A patch of greasy side chains beside charged and polar ones sets a binder two tasks: cover the hydrocarbon, and leave the polar groups with water or a new partner. This site on a DUF5675 domain-containing protein from Bacteroidota, spread across strands and helices, posed that problem to a nanobody. All structures and binding changes here were computed, not measured.

Target: MELELTRTVKTNTSTIGELKINGVFECFILEDRDRGLKQSMTISELTELKVRTRTAIPSGRYEIVISFSQRFQKMLPLLLNVPAFEGIRIHPGNTDADTEGCLLPGKNKAPDMVTNSRVAFKTLFEKIQVAMQREKLFITIS

Starting nanobody: EVQLVESGGGLVQAGGSLRLSCVASGIISSLDIMAWYRQPPGNERDWVATIYRTFTYYADSVKGRFTVSRDNAKNTLYLQMNSLEPEDTATYYCWDQFEEIWGQGTLVTVSS

Backbone model:
Amino acid sequence: MELELTRTVKTNTSTIGELKINGVFECFILEDRDRGLKQSMTISELTELKVRTRTAIPSGRYEIVISFSQRFQKMLPLLLNVPAFEGIRIHPGNTDADTEGCLLPGKNKAPDMVTNSRVAFKTLFEKIQVAMQREKLFITIS
Amino acid sequence: EVQLVESGGGLVQAGGSLRLSCVASGIISSLDIMAWYRQPPGNERDWVATIYRTFTYYADSVKGRFTVSRDNAKNTLYLQMNSLEPEDTATYYCWDQFEEIWGQGTLVTVSS
């Protein structure tokens, strides 16, 4: 299953993108500010650009797994091997204050936020759970 | 509709064991992720253990003493509780993550 996140609305505070599953629109994704990080950069280059807790993860392609989150005390999607970042998940949240580098799904978008994040997440997570029974999942962020 | 019914609670002395059961009714099995929580008297509900397929996860306070398991043929989730301590006294709840559904709970009382 291929998830494609296209970052479309970028502000000094946040980034909102459009998530597609196999080419079909699924939901919006809220992230922290896009500071131009790329997966191909070295850790030193990434560290120079990163502002802690306020930076969207590098653009690139990441495998997704489902793992247990001690913070949320539930099973959540996790992006693997995100350079210069740890614990990057997809989880509910409506504002940039909730992101800390994570990907926050929403049914609708508004300035620096998404809405109905719990509904969007439930739908997305159901699709991820079903697909992972048969195949690996990847997200490409551009 | 899916419903969860816990059983197996009771009074046990410290050091004892109990096995809790949670039977899911309703055949729709998006029950891949199920968990046990507990609510001590006068406190908030705390996470105890989670099962996801063959993977199990435990709160630090119960590691090595509690075992979560599942019988898919019976739609039943189990919690085997060994070496019980008075601090384990609580109402134990079964939870399904996908449907966000709780059971009614079963009371466990551990006397010293």

Numbering runs sequentially along each chain, not by an antibody scheme. Initially, the binder's loops (CDR1, CDR2 and CDR3) converged on target Met75, while its framework met target Phe68 and Gln73. Each candidate was compared with the parent sequence, the best design so far.

## Candidate 1

The swaps p.Tyr57Arg and p.Phe98Tyr had a negative predicted effect. No reliable pose emerged, but arginine may have been a poor substitute for a ring resting against target Phe68 and Met75.

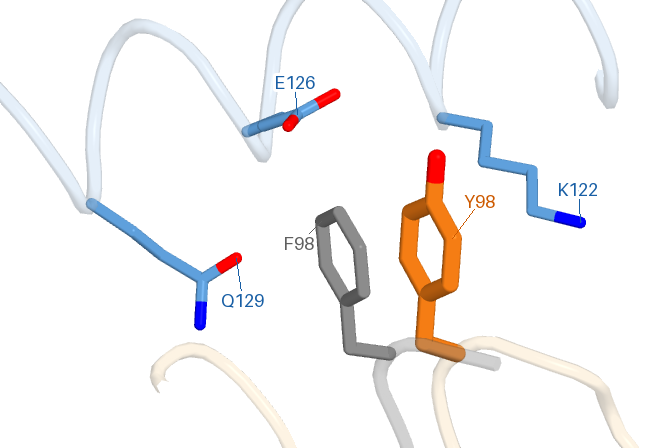
The p.Phe98Tyr swap (old side chain gray, new orange) with target Lys122, Glu126 and Gln129 (blue). Dashes in these pictures mark polar contacts in a single prediction; only those that persist from model to model count as bonds in the text.

## Candidate 2

Together, p.Ile33Glu, p.Met34Val, p.Gln97Asn and p.Glu100Gln were computed to be unfavorable. The pose was uncertain. Binder Glu33 may have brought charge against the target's nonpolar Met75 and Phe125, while the shorter Asn97 risked losing a hydrogen bond to that methionine's backbone.

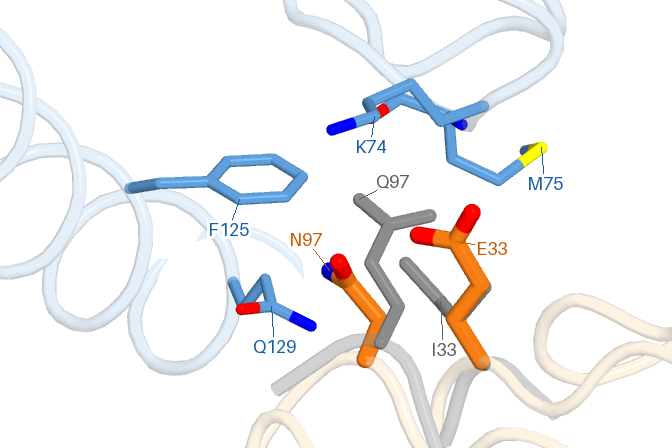
Swaps p.Gln97Asn and p.Ile33Glu, overlaid on the parent's pose, with target Lys74, Met75 and Phe125.

## Candidate 3

With p.Thr50Asp and p.Tyr52Trp, the modelled interaction got weaker. Both original residues touched target Met75, where charge or extra bulk may have fitted badly, though no dependable structure showed this.

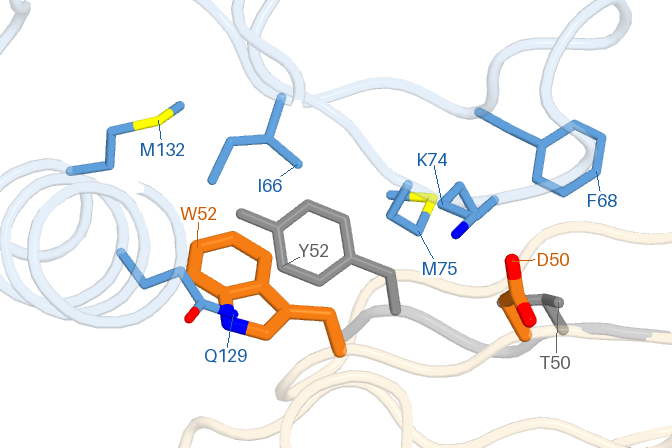
Swaps p.Tyr52Trp and p.Thr50Asp with target Ile66, Phe68 and Met75.

## Candidate 4

The predicted effect of p.Asp32Arg, p.Ile33Tyr, p.Tyr57Lys and p.Phe98Tyr was negative, so the starting design remained the parent. Binder positions 33 and 57 had covered target Met75 and perhaps no longer could, but the new contacts were unresolved.

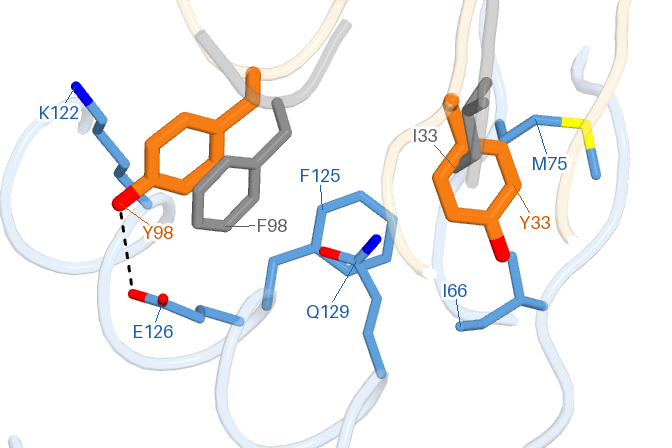
Swaps p.Ile33Tyr and p.Phe98Tyr with target Met75, Phe125 and Glu126.

## Candidate 5

Pairing p.Leu31Ile with p.Tyr52Phe was computed to be favorable, and both were kept. Binder position 31 made no lasting contact either way. Phe52 lay against target Ile66 and Met75 as tyrosine had, so shedding the hydroxyl may have suited this greasy surface.

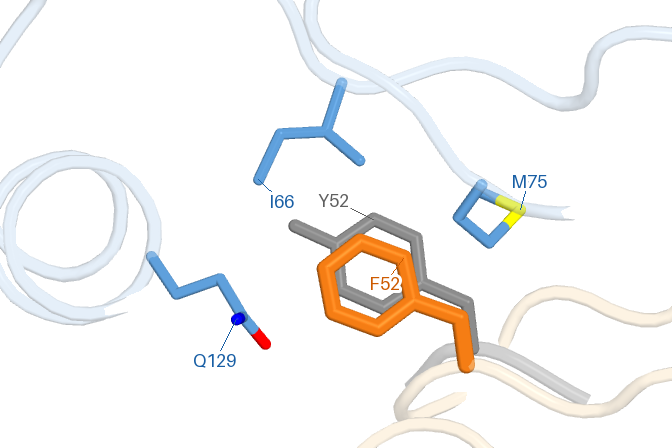
The p.Tyr52Phe swap with target Ile66, Met75 and Gln129.

## Candidate 6

After p.Thr50Ser, p.Phe52Asp and p.Tyr57His, the modelled interaction got stronger, giving a new parent sequence. The edited positions gave up target Phe68 and Ile66, but the pose shifted. Binder Ile31 now met target Glu126 and formed a backbone hydrogen bond to target Gln129, which binder Ile33 also reached. These helix contacts may have outweighed the losses.

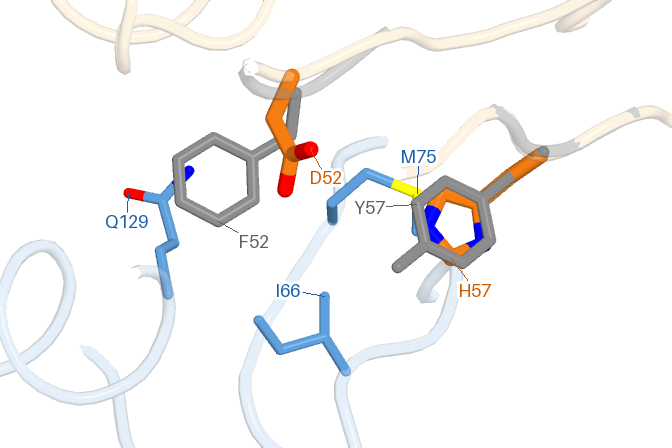
Swaps p.Tyr57His and p.Phe52Asp, the old binder overlaid on the new pose, with target Ile66, Met75 and Gln129.

## Candidate 7

Combining p.Ser50Thr, p.Arg53Ala and p.Phe98Trp had a strongly negative predicted effect. Binder Phe98 had nestled against target Lys122, Phe125 and Glu126. Tryptophan was possibly too large there, although its placement was uncertain.

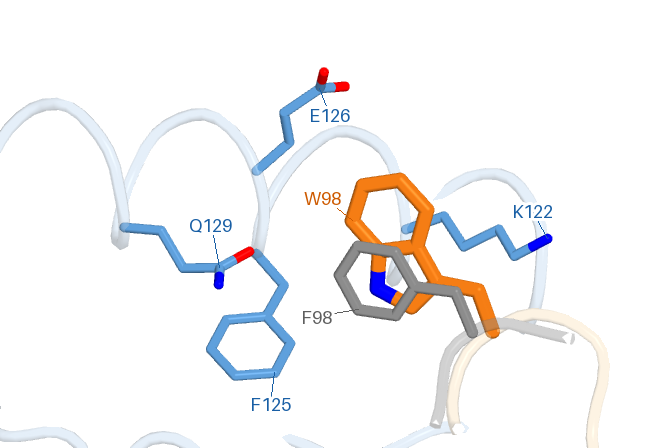
The p.Phe98Trp swap with target Lys122, Phe125 and Glu126.

## Candidate 8

The swaps p.Ile31Gln and p.Phe55His made the modelled interaction much weaker. Binder Ile31 lost its hold on target Glu126 and Gln129, and Phe55 its packing against target Gln133. Their more polar replacements only grazed the helix, suggesting that nonpolar bulk mattered here.

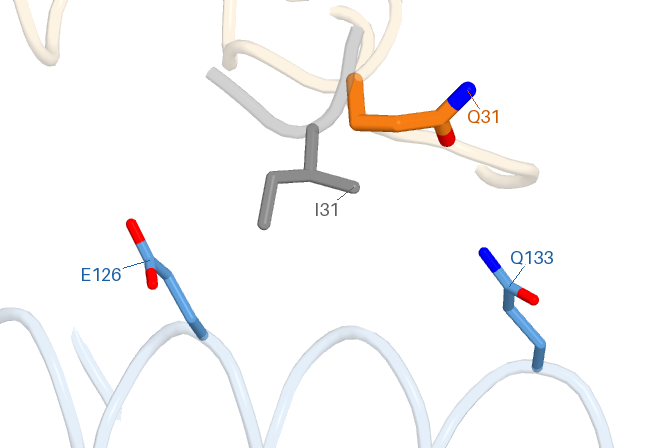
The p.Ile31Gln swap with target Glu126 and Gln133.

## Candidate 9

Introducing p.Ser50Gly and p.Phe55Met was computed to be highly unfavorable. The binder could not be placed reliably. Removing a side chain beside target Met75 and a rigid ring beside target Gln133 may have loosened CDR2.

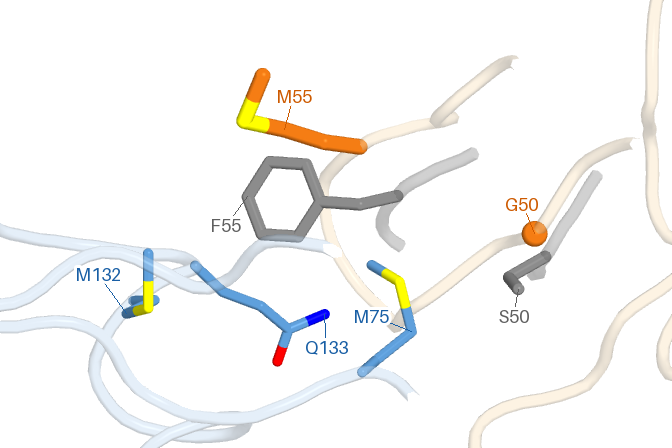
Swaps p.Phe55Met and p.Ser50Gly with target Met75, Met132 and Gln133.

## Candidate 10

For p.His57Tyr and p.Phe98Thr, the predicted effect was positive, and both carried forward. The restored tyrosine reached target Ile66 as well as Met75, while binder Arg53 and Gln97 gained packing against target Gln133 and Met75, respectively. That plausibly compensated for the smaller Thr98, which merely brushed target Lys122.

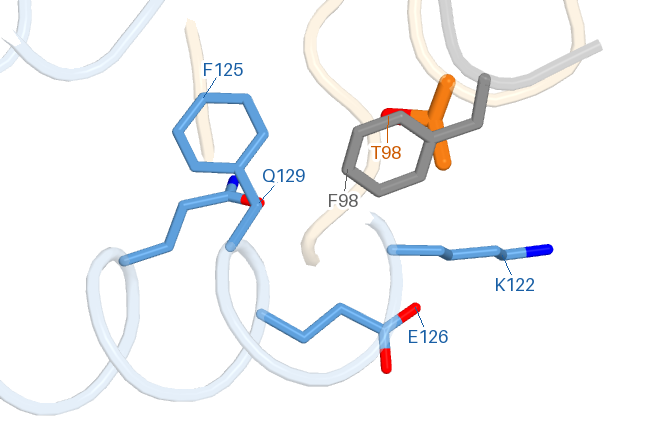
The p.Phe98Thr swap with target Lys122, Phe125 and Glu126.

## Candidate 11

With p.Ile31His and p.Ser50Asp, the modelled interaction became far weaker. No trustworthy pose resulted, but histidine may have disrupted contacts with target Glu126 and Gln129, and burying aspartate against target Met75 would be costly.

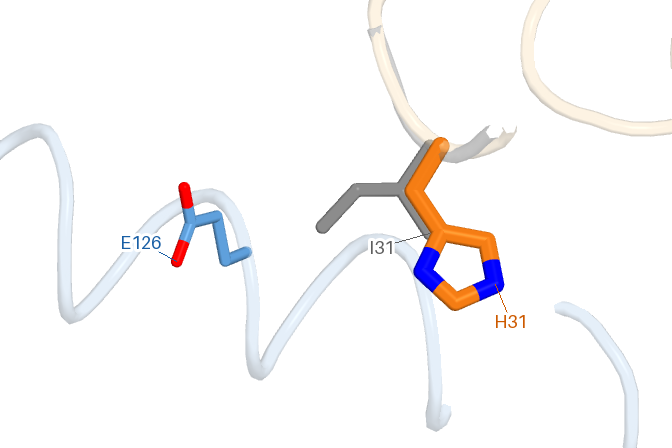
The p.Ile31His swap, overlaid on the parent's pose, with target Glu126.

## Candidate 12

The set p.Ser50Gly, p.Arg53Ala, p.Phe55Ser and p.Glu99Met was computed to be unfavorable. The binder sat differently, and its trimmed CDR2 side chains no longer leaned on target Met75, Met132 and Gln133. Uncharged methionine also could not keep binder Glu99's salt bridge to target Lys122.

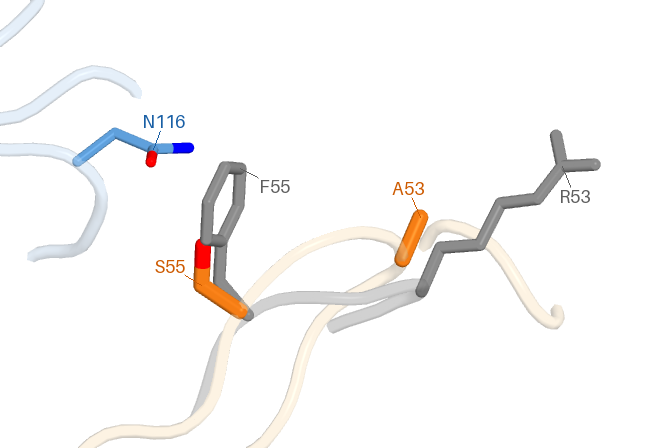
Swaps p.Phe55Ser and p.Arg53Ala, the old binder overlaid on the new pose, with target Asn116.

## Candidate 13

The predicted effect of p.Tyr57Ser and p.Trp95Asp was sharply negative. Binder Tyr57 had covered target Ile66 and Met75, and Trp95 had lain against target Lys74. Small polar groups probably could not replace those broad rings, though the new geometry was unclear.

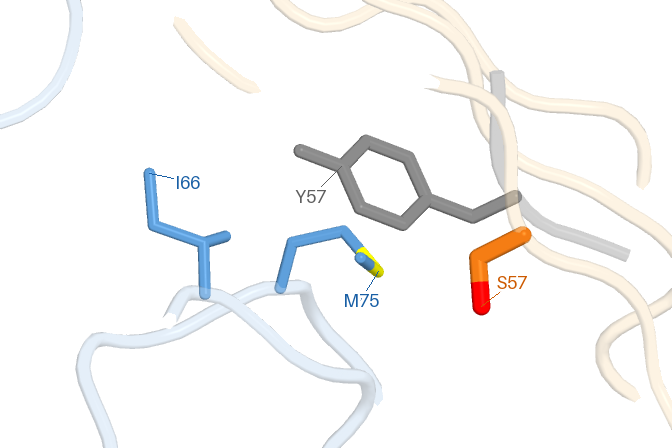
The p.Tyr57Ser swap with target Ile66 and Met75.

## Candidate 14

Making p.Ile33Ala, p.Ser50Thr and p.Thr98Phe left the modelled interaction much weaker, without a convincing pose. Binder Ile33 had spanned target Met75, Phe125 and Gln129, a reach that alanine likely lacked.

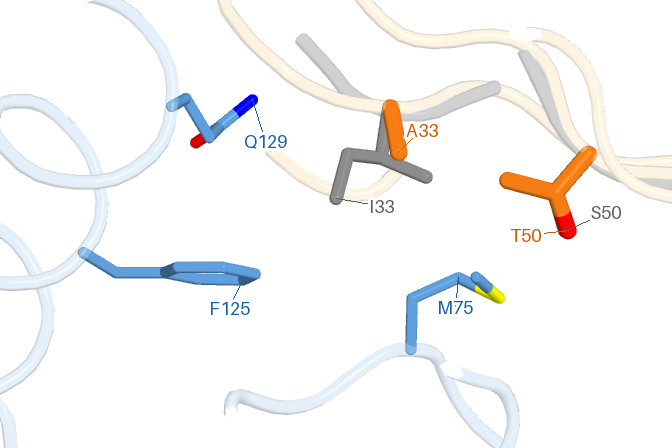
Swaps p.Ile33Ala and p.Ser50Thr, overlaid on the parent's pose, with target Met75, Phe125 and Gln129.

## Candidate 15

The pair p.Asp52Arg and p.Arg53Lys was computed to be very unfavorable. The old residues had skimmed target Gln129 and rested on target Gln133, respectively. With no settled pose, the contacts did not explain the result.

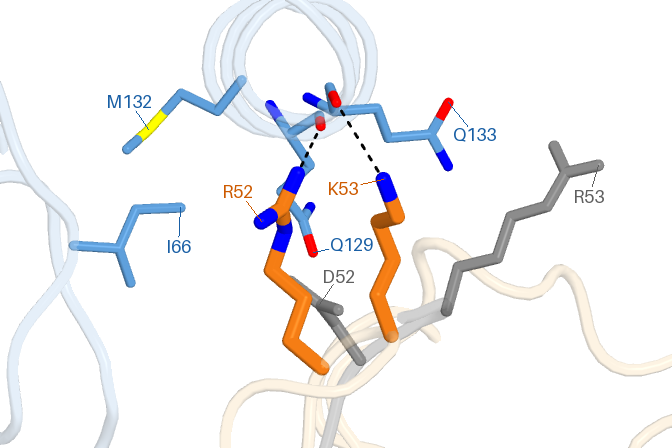
Swaps p.Asp52Arg and p.Arg53Lys with target Ile66, Gln129 and Gln133.

## Candidate 16

Together, p.Asp32Ser, p.Ile33Leu, p.Asp52Phe and p.Arg53Gly had a positive predicted effect and entered the parent sequence. Binder Phe52 engaged target Ile66, Gln129 and Met132, plausibly burying surface that aspartate had left open. Leu33 kept isoleucine's partners, and Ser32 made no stable contact. Binder Gly53 scarcely reached target Gln133, but neighboring Thr54 gained a backbone hydrogen bond to it, while Ile31 lost its earlier helix contacts.

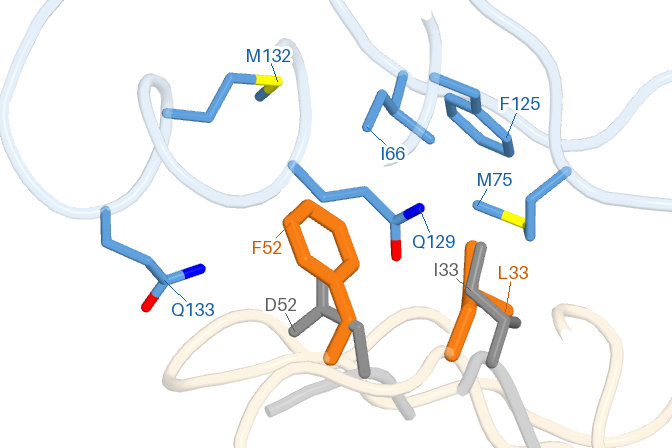
Swaps p.Ile33Leu and p.Asp52Phe with target Ile66, Met75, Phe125 and Met132.

## Candidate 17

Following p.Ser32His, p.Phe52Ala and p.Tyr57Met, the modelled interaction got far weaker. Binder Met57 still touched target Met75, but Ala52 fell short of target Ile66 and Met132. Binder Phe55 left the helix for that isoleucine, and Thr54 lost its hydrogen bond, suggesting that bulk at 52 had supported the loop.

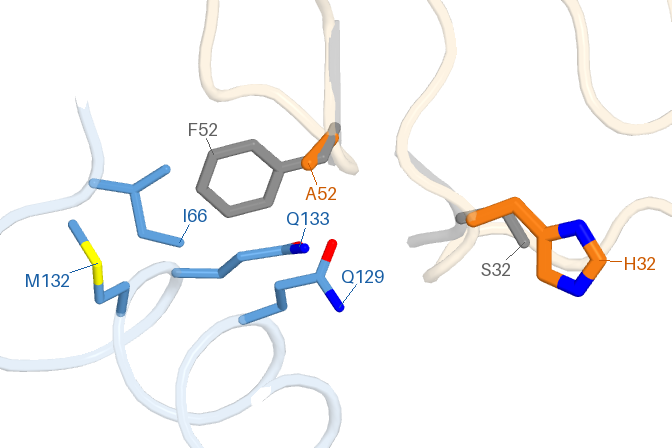
Swaps p.Phe52Ala and p.Ser32His with target Ile66, Gln129 and Met132.

## Candidate 18

The swaps p.Ser50Thr and p.Phe52Ile were computed to be favorable and were kept. Binder Thr50 stayed on target Met75. Ile52 gave up target Met132 but retained Ile66 and Gln129, and its backbone hydrogen-bonded to target Gln133, as did the side chain of binder Thr54. The compact isoleucine may have let the loop settle against the helix.

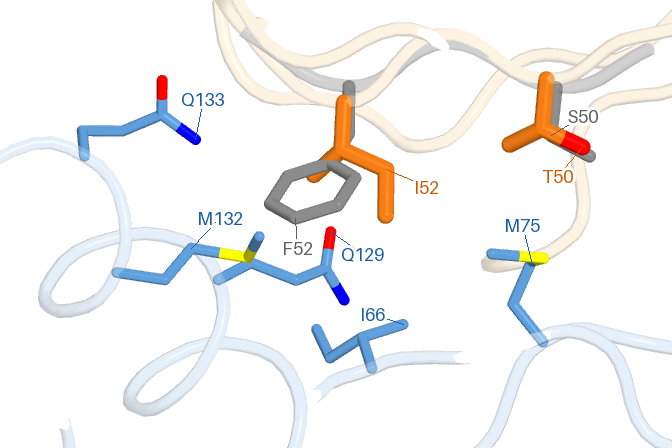
Swaps p.Phe52Ile and p.Ser50Thr with target Ile66, Met75 and Gln133.

## The resulting design

Candidate 18 was the best overall, with a modelled interaction far stronger than the starting design's. Its net swaps were p.Leu31Ile, p.Asp32Ser, p.Ile33Leu, p.Tyr52Ile, p.Arg53Gly and p.Phe98Thr.

Final nanobody: EVQLVESGGGLVQAGGSLRLSCVASGIISSISLMAWYRQPPGNERDWVATIIGTFTYYADSVKGRFTVSRDNAKNTLYLQMNSLEPEDTATYYCWDQTEEIWGQGTLVTVSS

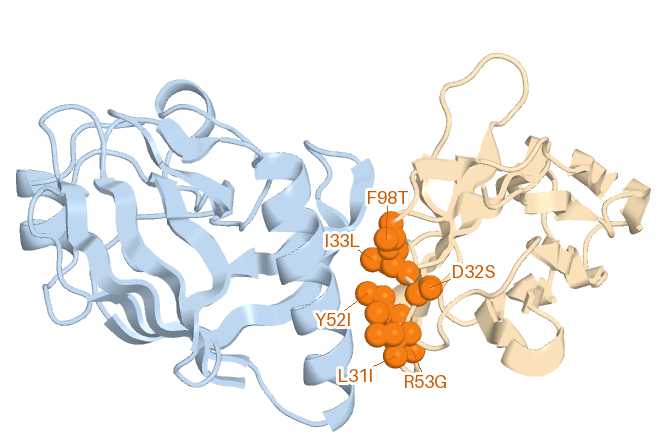
The final complex, with the target pale blue, the binder pale orange and side chains differing from the start as orange spheres.

Because swaps always came in groups, preferences at single positions remained inferences. The predictions favored surrounding target Met75 with a branched hydrophobic residue at binder position 33, serine or threonine at 50, tyrosine at 57 and a hydrogen-bonding glutamine at 97. Toward target Gln129 and Gln133, they favored binder Ile31, Phe55, hydrogen bonds from Thr54, and isoleucine or phenylalanine at 52, although aspartate was accommodated there in a shifted pose.

Binder Tyr37, Trp47 and Trp95 held the target's strands, while Glu99 and Glu100 formed salt bridges with target Lys122 and Arg118, respectively. The predictions disfavored combinations that put charge at binder positions 33, 50 or 57, made 31 polar, stripped the rings from 55 or 95, or cut 33 or 52 down to alanine.